The target is the ChsH2 rubredoxin-like zinc ribbon domain-containing protein from Acidiplasma.

Target sequence: MNEMEIYSIYKDYFANSMLPYIKCKNCDYSFYYPRNRCPQCGSDKIEIKKSSGTGEIYSYTVFNNSIWAIVSFPEGFRLYMNIDSAGEPDIGKKIKIKFIDGRPYGSC

Starting nanobody, numbered sequentially along the chain: QVQLVETGGGLVQPGGSLRLSCTASGFTDFEDVMTWYRQAPGKQRELVAVIEALFGTTNYTDSVRGRFTISRDNTKNMVYLQMNSLKPEDTAVYYCNVLNGDSWGQGTQVTVSS

Structure prediction before any mutation:
């Protein structure tokens, strides 16, 4: 599987309001950014999986009236996203993924 | 190990343009958001621009919006900052990083003076 195929699969996940991630079958490492090899061990034995869509804020920056956060997911991966929040962000705050025009956002 | 190399800085007159480049490597978890920061003499390092990998979503601090453009080439692990209509207030050392990264390169000096 090449990276272009992974991007295509990710696009289909987003179109169906599903958050994808990749799990390495060799070392069990989970990651988000599309790669056809595990960034930890280099194996090409990877699997694209569906996330629960619930995570927590690992770190964040308030930047020009928006919240930009690294969100940690129980599946073991982290990703960067906008947080659409009426309240204050905080490290450890639970978020749920929502999709707007096929793009994932965090909601709390 | 994380390596960040910034280039493209220089001396330019007000109204001029510069294009900064960044190579970033060694990340295992987070290559999906790249940023540019700047630090002027005697000031705290400030976030200038961000770019997300999959959708190319960008954001900018208000003082550079409309003048600066962040872009990335994921096939080359390159991040760029096109700076137009430069002002003396843009004088700073510019650094690239991942969002909330704590390892820093040497940066590249941008000096805007008449």
């Amino acid at each position: 599987m090449n990276e272009m195929e992974i991007y295509s699969i990710y696009k289909d996940y987003f179109a169906n309001s599903m958050l994808p991630y990749i799990k390495c079958k060799n070392c069990d490492y989970s990651f988000y950014y599309p790669r056809n090899r595990c960034p930890q061990c280099g194996s090409d034995k990877i699997e694209i999986k569906k996330s629960s869509g619930t995570g927590e804020i690992y770190s964040y920056t308030v930047f020009n009236n928006s919240i930009w956060a690294i969100v940690s997911f129980p599946e073991g991966f982290r990703l960067y996203m906008n947080i659409d929040s009426a309240g204050e962000p905080d490290i450890g705050k639970k978020i749920k993924i929502k999709f707007i025009d096929g793009r994932p956002y965090g909601s709390c | 190990q994380v390596q960040l190399v910034e280039t493209g800085g220089g001396l330019v007159q007000p109204g001029g343009s510069l294009r900064l480049s960044c190579t970033a490597s060694g990340f295992t978890d987070f290559e999906d958001v790249m940023t540019w920061y700047r630090q002027a003499p005697g000031k705290q390092r400030e976030l200038v621009a961000v770019i997300e990998a999959l959708f190319g979503t960008t954001n900018y601090t208000d003082s550079v919006r409309g003048r600066f453009t962040i872009s990335r080439d994921n096939t080359k692990n390159m991040v760029y900052l096109q700076m137009n209509s430069l002002k003396p207030e843009d004088t700073a050392v510019y650094y690239c990083n991942v969002l909330n990264g704590d390892s820093w390169g040497q940066g590249t000096q941008v000096t805007v003076s008449s």

All structures here are models, and every effect on binding is a prediction that no experiment has tested.

## Step 1: Positions 33 and 59

What happens when the binder changes V to W at position 33 (CDR1) and N to I at position 59 (CDR2)?

The pair is computed to be strongly unfavorable, with no reliable pose. In the parent sequence, V33 packs against target Y80, while N59 lies against target F63 and hydrogen-bonds to target S66. Tryptophan may be too bulky, and isoleucine's side chain cannot hydrogen-bond.

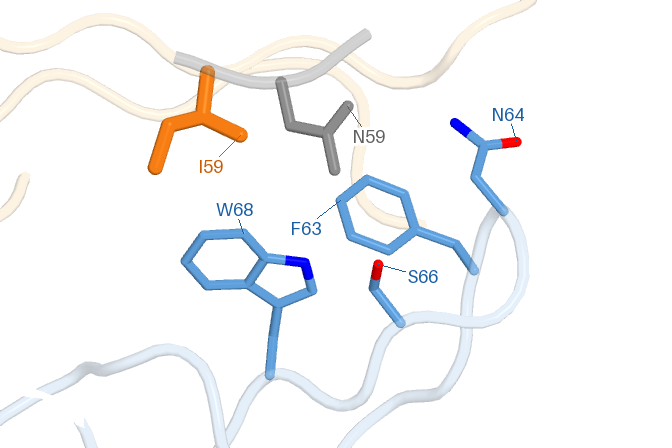
N to I at position 59 near target F63, N64, S66 and W68, with the old side chain gray, the new one orange and target residues blue. Only one of the repeated predictions is pictured each time, with dashes for its possible hydrogen bonds; a bond that most other predictions lack is treated as absent in the text.

## Step 2: Positions 29 and 99

How do D to V at position 29 (CDR1) and L to W at position 99 (CDR3) fare?

This step is computed to be strongly unfavorable, and the model cannot place the binder with confidence. D29 only grazes target Y29, whereas L99 sits against target W68 and Y80, where a double ring may not fit.

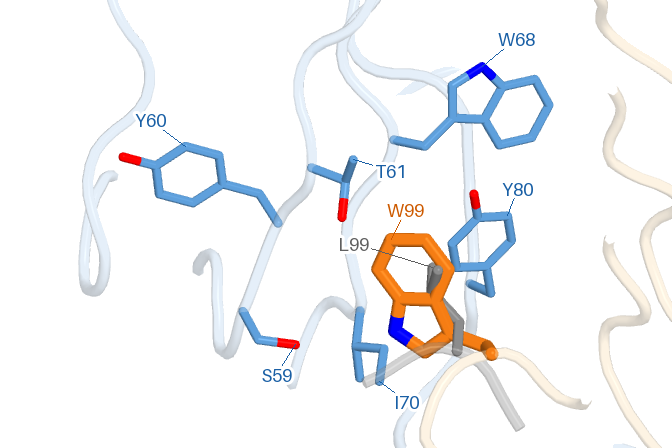
L to W at position 99, with target T61, W68, I70 and Y80.

## Step 3: Positions 32 and 50

What follows from D to G at position 32 (CDR1) with V to F at position 50 (CDR2)?

The combination is computed to be favorable and becomes the parent sequence. F50 keeps valine's partners, target F63 and W68, and plausibly covers these rings better. G32 gives up aspartate's hydrogen bond to the target Y80 backbone and only brushes the target. Binder N59 switches its hydrogen bond from target S66 to N64, which binder D62 releases. Either mutation could supply the gain.

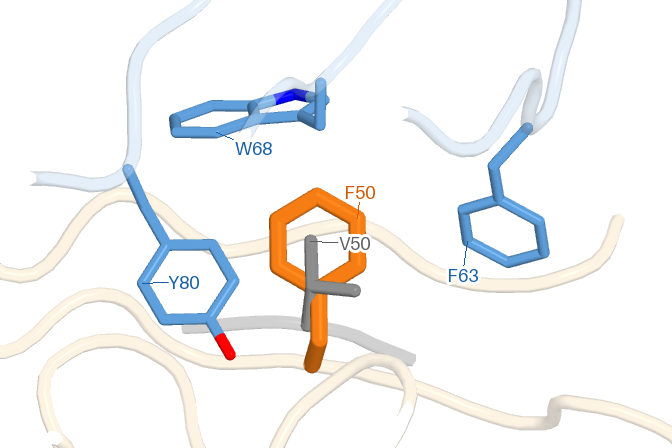
V to F at position 50, with target F63, W68 and Y80.

## Step 4: Positions 52 and 57

What is the effect of E to F at position 52 and T to D at position 57, both in CDR2?

Together they are computed to be strongly unfavorable, leaving no dependable pose. In the parent sequence, E52 rests on target W68 and T57 hydrogen-bonds to target R103. An aromatic beside tryptophan and an acid beside arginine sound complementary, but the space or geometry may not suit them.

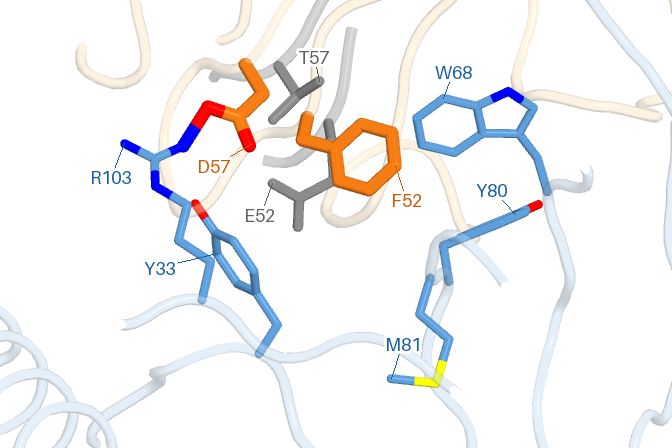
E to F at position 52 and T to D at position 57, with target Y33, W68, Y80 and R103.

## Step 5: Positions 32 and 55

How does the design respond to G to I at position 32 and F to W at position 55 (CDR2)?

The result is computed to be unfavorable. I32 packs against target L79 and Y80, and W55 adds target G102 to phenylalanine's partners F14, R103 and P104. However, binder D29 loses its hold on target Y29, so the added bulk may displace CDR1.

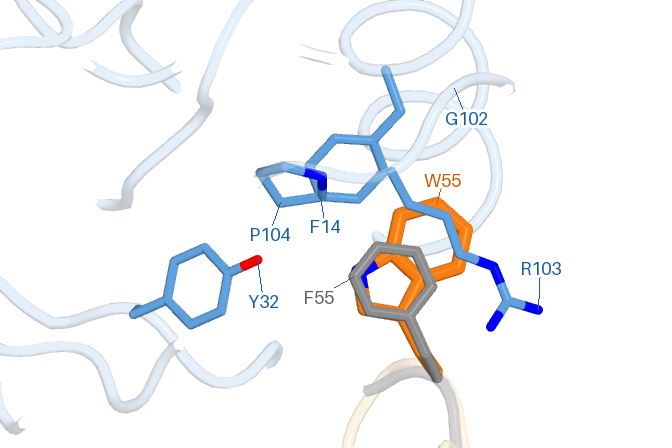
F to W at position 55, with target F14, G102, R103 and P104.

## Step 6: Positions 32 and 99

What about G to A at position 32 with L to I at position 99?

This pair is computed to be unfavorable, and the binder adopts another pose. In the parent sequence, L99 packs on target T61 and Y80 and forms a backbone hydrogen bond to Y80. I99 instead meets target Y33, I70, R78 and L79, with its backbone bonded to R78, while A32 lies against Y33. Even a methyl group or a moved branch may disturb the fit.

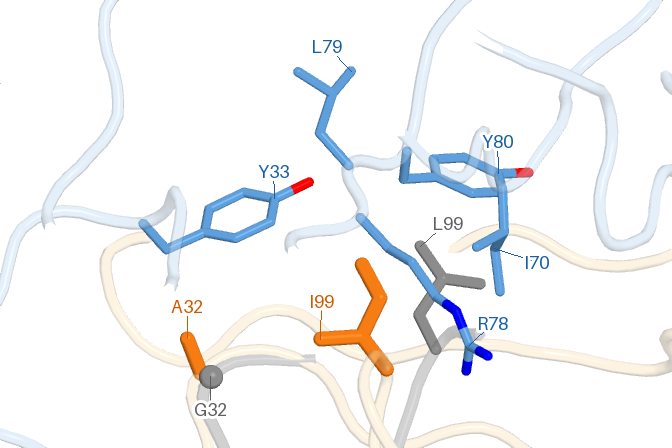
L to I at position 99 and G to A at position 32 near target Y33, R78 and Y80, with the old binder laid onto the new pose.

## Step 7: Positions 29 and 50

Where do D to G at position 29 and F to W at position 50 lead?

They are computed to be strongly unfavorable. G29 loses aspartate's hydrogen bond to target Y29 and its packing on Y29 and P39. W50 still meets target F63 and W68, so the larger ring finds no new partner. Lost CDR1 contact or crowding could be responsible.

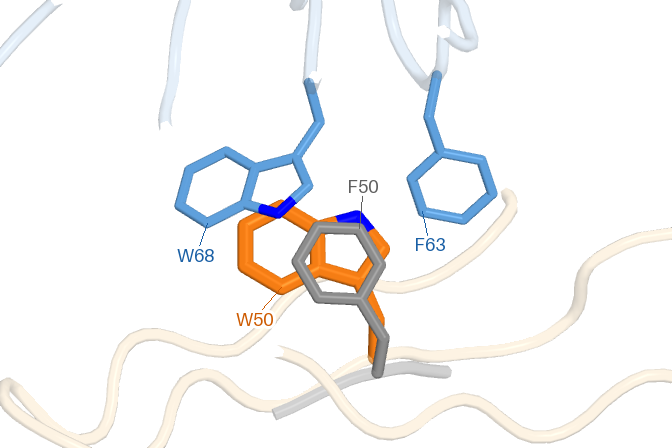
F to W at position 50, with target F63 and W68.

## Step 8: Positions 55 and 100

What comes of F to L at position 55 and N to Q at position 100 (CDR3)?

The step is computed to be strongly unfavorable, and no trustworthy pose emerges. Leucine removes the ring that lies against target F14, R103 and P104. Glutamine lengthens the amide side chain that hydrogen-bonds to target T61, possibly spoiling that geometry.

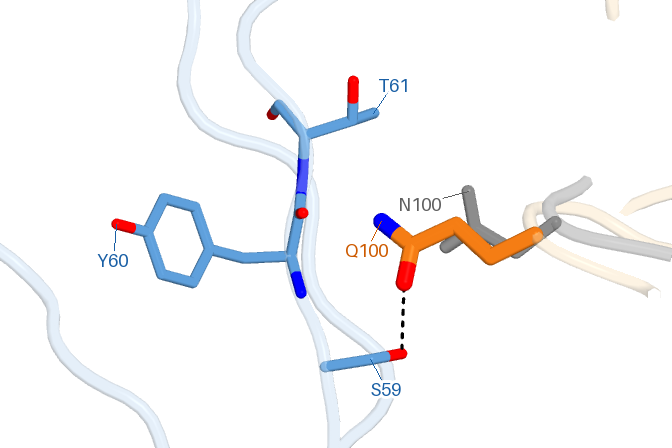
N to Q at position 100, with target S59, Y60 and T61.

## Step 9: Positions 54 and 100

How do L to M at position 54 (CDR2) and N to M at position 100 turn out?

The methionines are computed to be favorable and are carried forward. M54 keeps leucine's contacts with target Y7, Y10, F14, Y32 and P34 and adds Y33. M100 trades the hydrogen bond to target T61 for packing across target S59, Y60, T61, A69, I70 and Y80. Flexible, nonpolar chains probably mold to both surfaces, though their contributions cannot be separated.

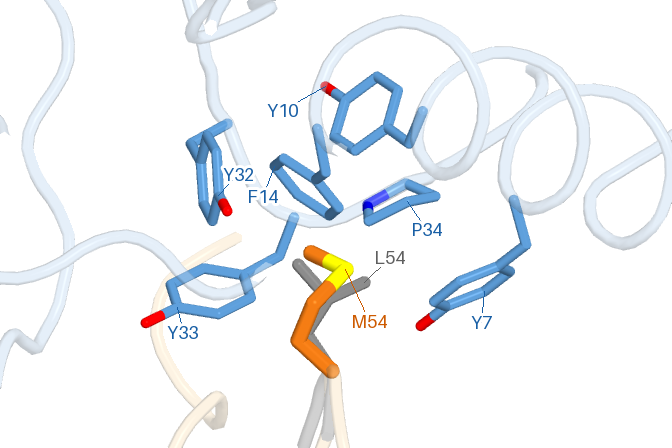
L to M at position 54, with target Y7, Y10, F14, Y32, Y33 and P34.

## Step 10: Positions 33 and 55

What do V to F at position 33 and F to N at position 55 do?

The outcome is computed to be strongly unfavorable, with the pose uncertain. As in step 1, an aromatic replaces the compact valine beside target Y80. Meanwhile, small, polar asparagine seems a poor substitute for a ring against target F14 and P104.

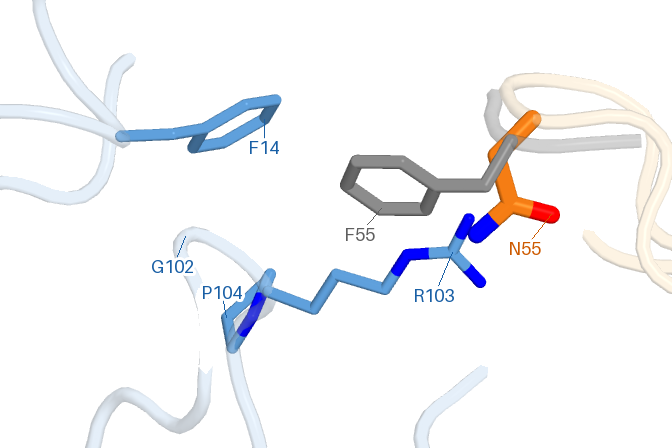
F to N at position 55 near target F14, R103 and P104, with the variant laid onto the earlier design's pose.

## Step 11: Positions 31 and 99

What results from E to G at position 31 (CDR1) and L to F at position 99?

These mutations are computed to be strongly unfavorable. G31 loses glutamate's salt bridge with target R35. F99 keeps packing on target T61 and Y80 and reaches W68, but the backbone hydrogen bond to Y80 disappears, as does binder M100's contact with Y80. The ring may push CDR3 out of place, or glycine may loosen CDR1.

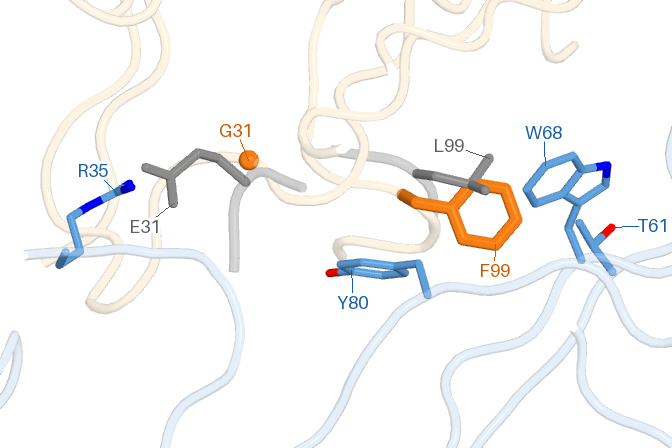
L to F at position 99 and E to G at position 31, with target R35, T61, W68 and Y80.

## Step 12: Positions 29 and 59

How does D to S at position 29 combine with N to M at position 59?

The pair is computed to be about neutral, and the parent sequence stays. Position 29 exchanges packing on target F31 and P39 for a hydrogen bond to target R35. M59 loses the hydrogen bond to target N64 but packs against F63, N64 and W68. The gains and losses may cancel.

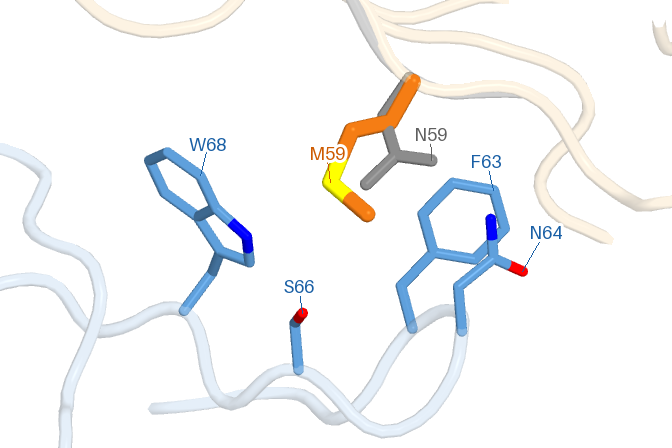
N to M at position 59, with target F63, N64, S66 and W68.

## Step 13: Positions 29 and 55

What happens with D to L at position 29 and F to V at position 55?

This variant is computed to be strongly unfavorable. L29 makes no lasting contact where aspartate touches target F31 and P39. V55 retains target R103 but loses F14 and P104, suggesting that valine is too short to span this patch.

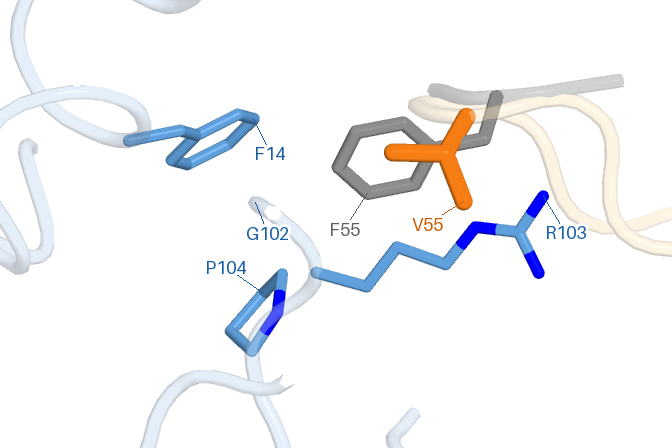
F to V at position 55, with target F14, G102, R103 and P104.

## Step 14: Positions 31 and 52

What is predicted for E to Q at position 31 and E to I at position 52?

Removing both charges is computed to be strongly unfavorable. Q31 packs on target Y32 in place of the salt bridge to R35, and I52 adds target Y80 to its W68 contact. Elsewhere, binder R72 comes near the like-charged target R35, and binder L99 loses target T61 and its backbone bond to Y80. These shifts may outweigh the new packing.

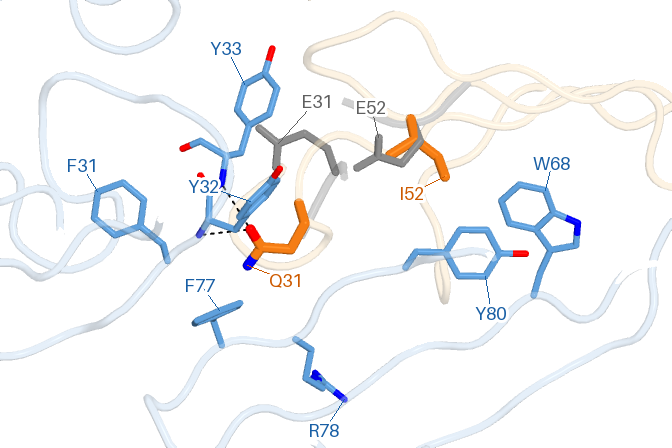
E to Q at position 31 and E to I at position 52 near target Y32, W68 and Y80, with the old binder laid onto the new pose.

## Step 15: Positions 31 and 59

How do E to P at position 31 and N to Q at position 59 fare?

The combination is computed to be favorable and becomes the parent sequence. P31 has no stable target contact, so the salt bridge to target R35 is dispensable here. Q59 preserves the packing on target F63 and the hydrogen bond to N64. Binder F30 gains contact with target Y33, and binder T57 with target W68. Proline may stiffen CDR1 usefully, or glutamine may reach more comfortably.

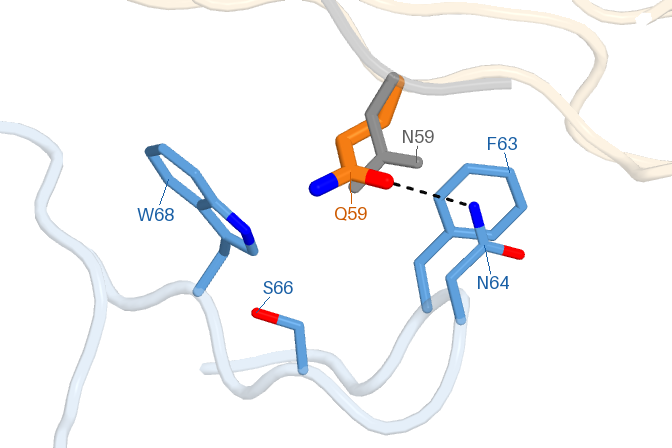
N to Q at position 59, with target F63, N64, S66 and W68.

## Step 16: Positions 53 and 98

What follows from A to L at position 53 (CDR2) and V to E at position 98 (CDR3)?

The step is computed to be unfavorable. L53 loses alanine's contact with target Y33, perhaps for lack of room. E98 hydrogen-bonds to target Y80, which valine only skims, but binder L99 loses its backbone bond to Y80 and binder T57 leaves target W68.

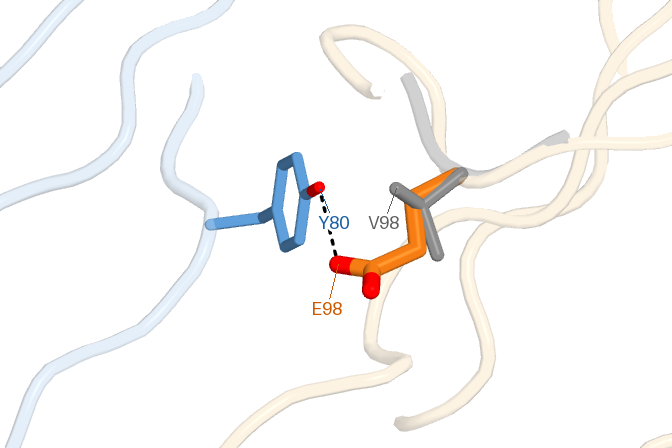
V to E at position 98, with target Y80.

## Step 17: Positions 32 and 50

What is the effect of G to Y at position 32 with F to M at position 50?

Together they are computed to be unfavorable. Unlike glycine, the new tyrosine packs against target Y32, Y33, L79 and Y80. M50 still touches target F63 and W68, though without a ring. Binder T57 loses W68 and binder Q59 loses its hydrogen bond to target N64, which suggests that CDR2 sits less well.

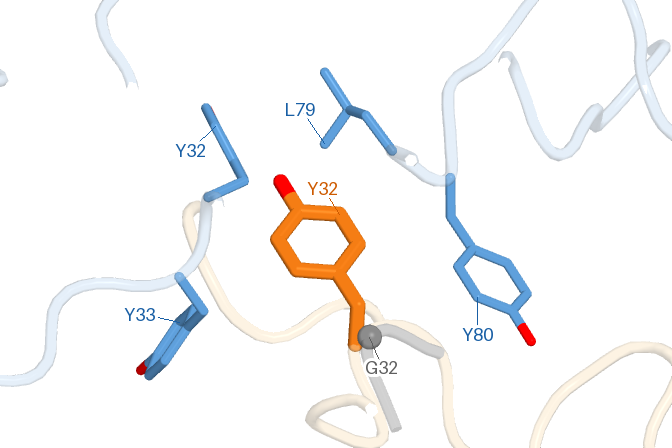
G to Y at position 32, with target Y32, Y33, L79 and Y80.

## What the predictions favor

The best design comes from step 15 and carries P31, G32, F50, M54, Q59 and M100. Relative to the start, it is computed to be strongly favorable, with a confidently modeled interface.

Final sequence: QVQLVETGGGLVQPGGSLRLSCTASGFTDFPGVMTWYRQAPGKQRELVAFIEAMFGTTQYTDSVRGRFTISRDNTKNMVYLQMNSLKPEDTAVYYCNVLMGDSWGQGTQVTVSS

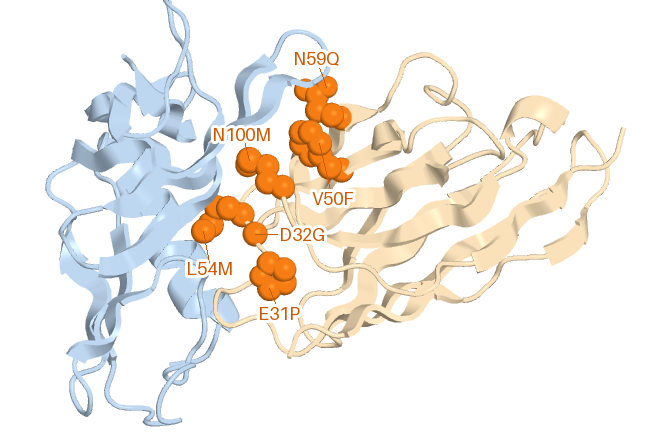
The whole final complex, with the target pale blue, the binder pale orange and side chains that differ from the start as orange spheres.

Because the mutations come in pairs, preferences at single positions remain inferences. The predictions favor close-fitting, mostly nonpolar side chains on this aromatic-rich surface. In the binder's CDR2, that means phenylalanine at 50 against target F63 and W68, flexible methionine at 54 among target Y7, Y10, F14, Y32 and Y33, and phenylalanine at 55 against target F14, R103 and P104. In CDR3, it means leucine at 99, with its backbone bonded to target Y80, and methionine at 100 across the target strands bearing T61 and I70.

Polar support comes from binder T57 bonding to target R103, binder Q59 and the binder Y60 backbone bonding to target N64, and binder D29, which now forms a salt bridge with target R78. CDR1 does best with proline at 31, glycine at 32 and valine at 33.

The predictions argue against aromatics at binder positions 33 and 99, added bulk at 32 or 53, hydrophobic replacements for E52, and exchanging F50 or F55 for the larger or smaller residues tried. They also argue against adding contacts at the expense of the backbone hydrogen bond between binder L99 and target Y80.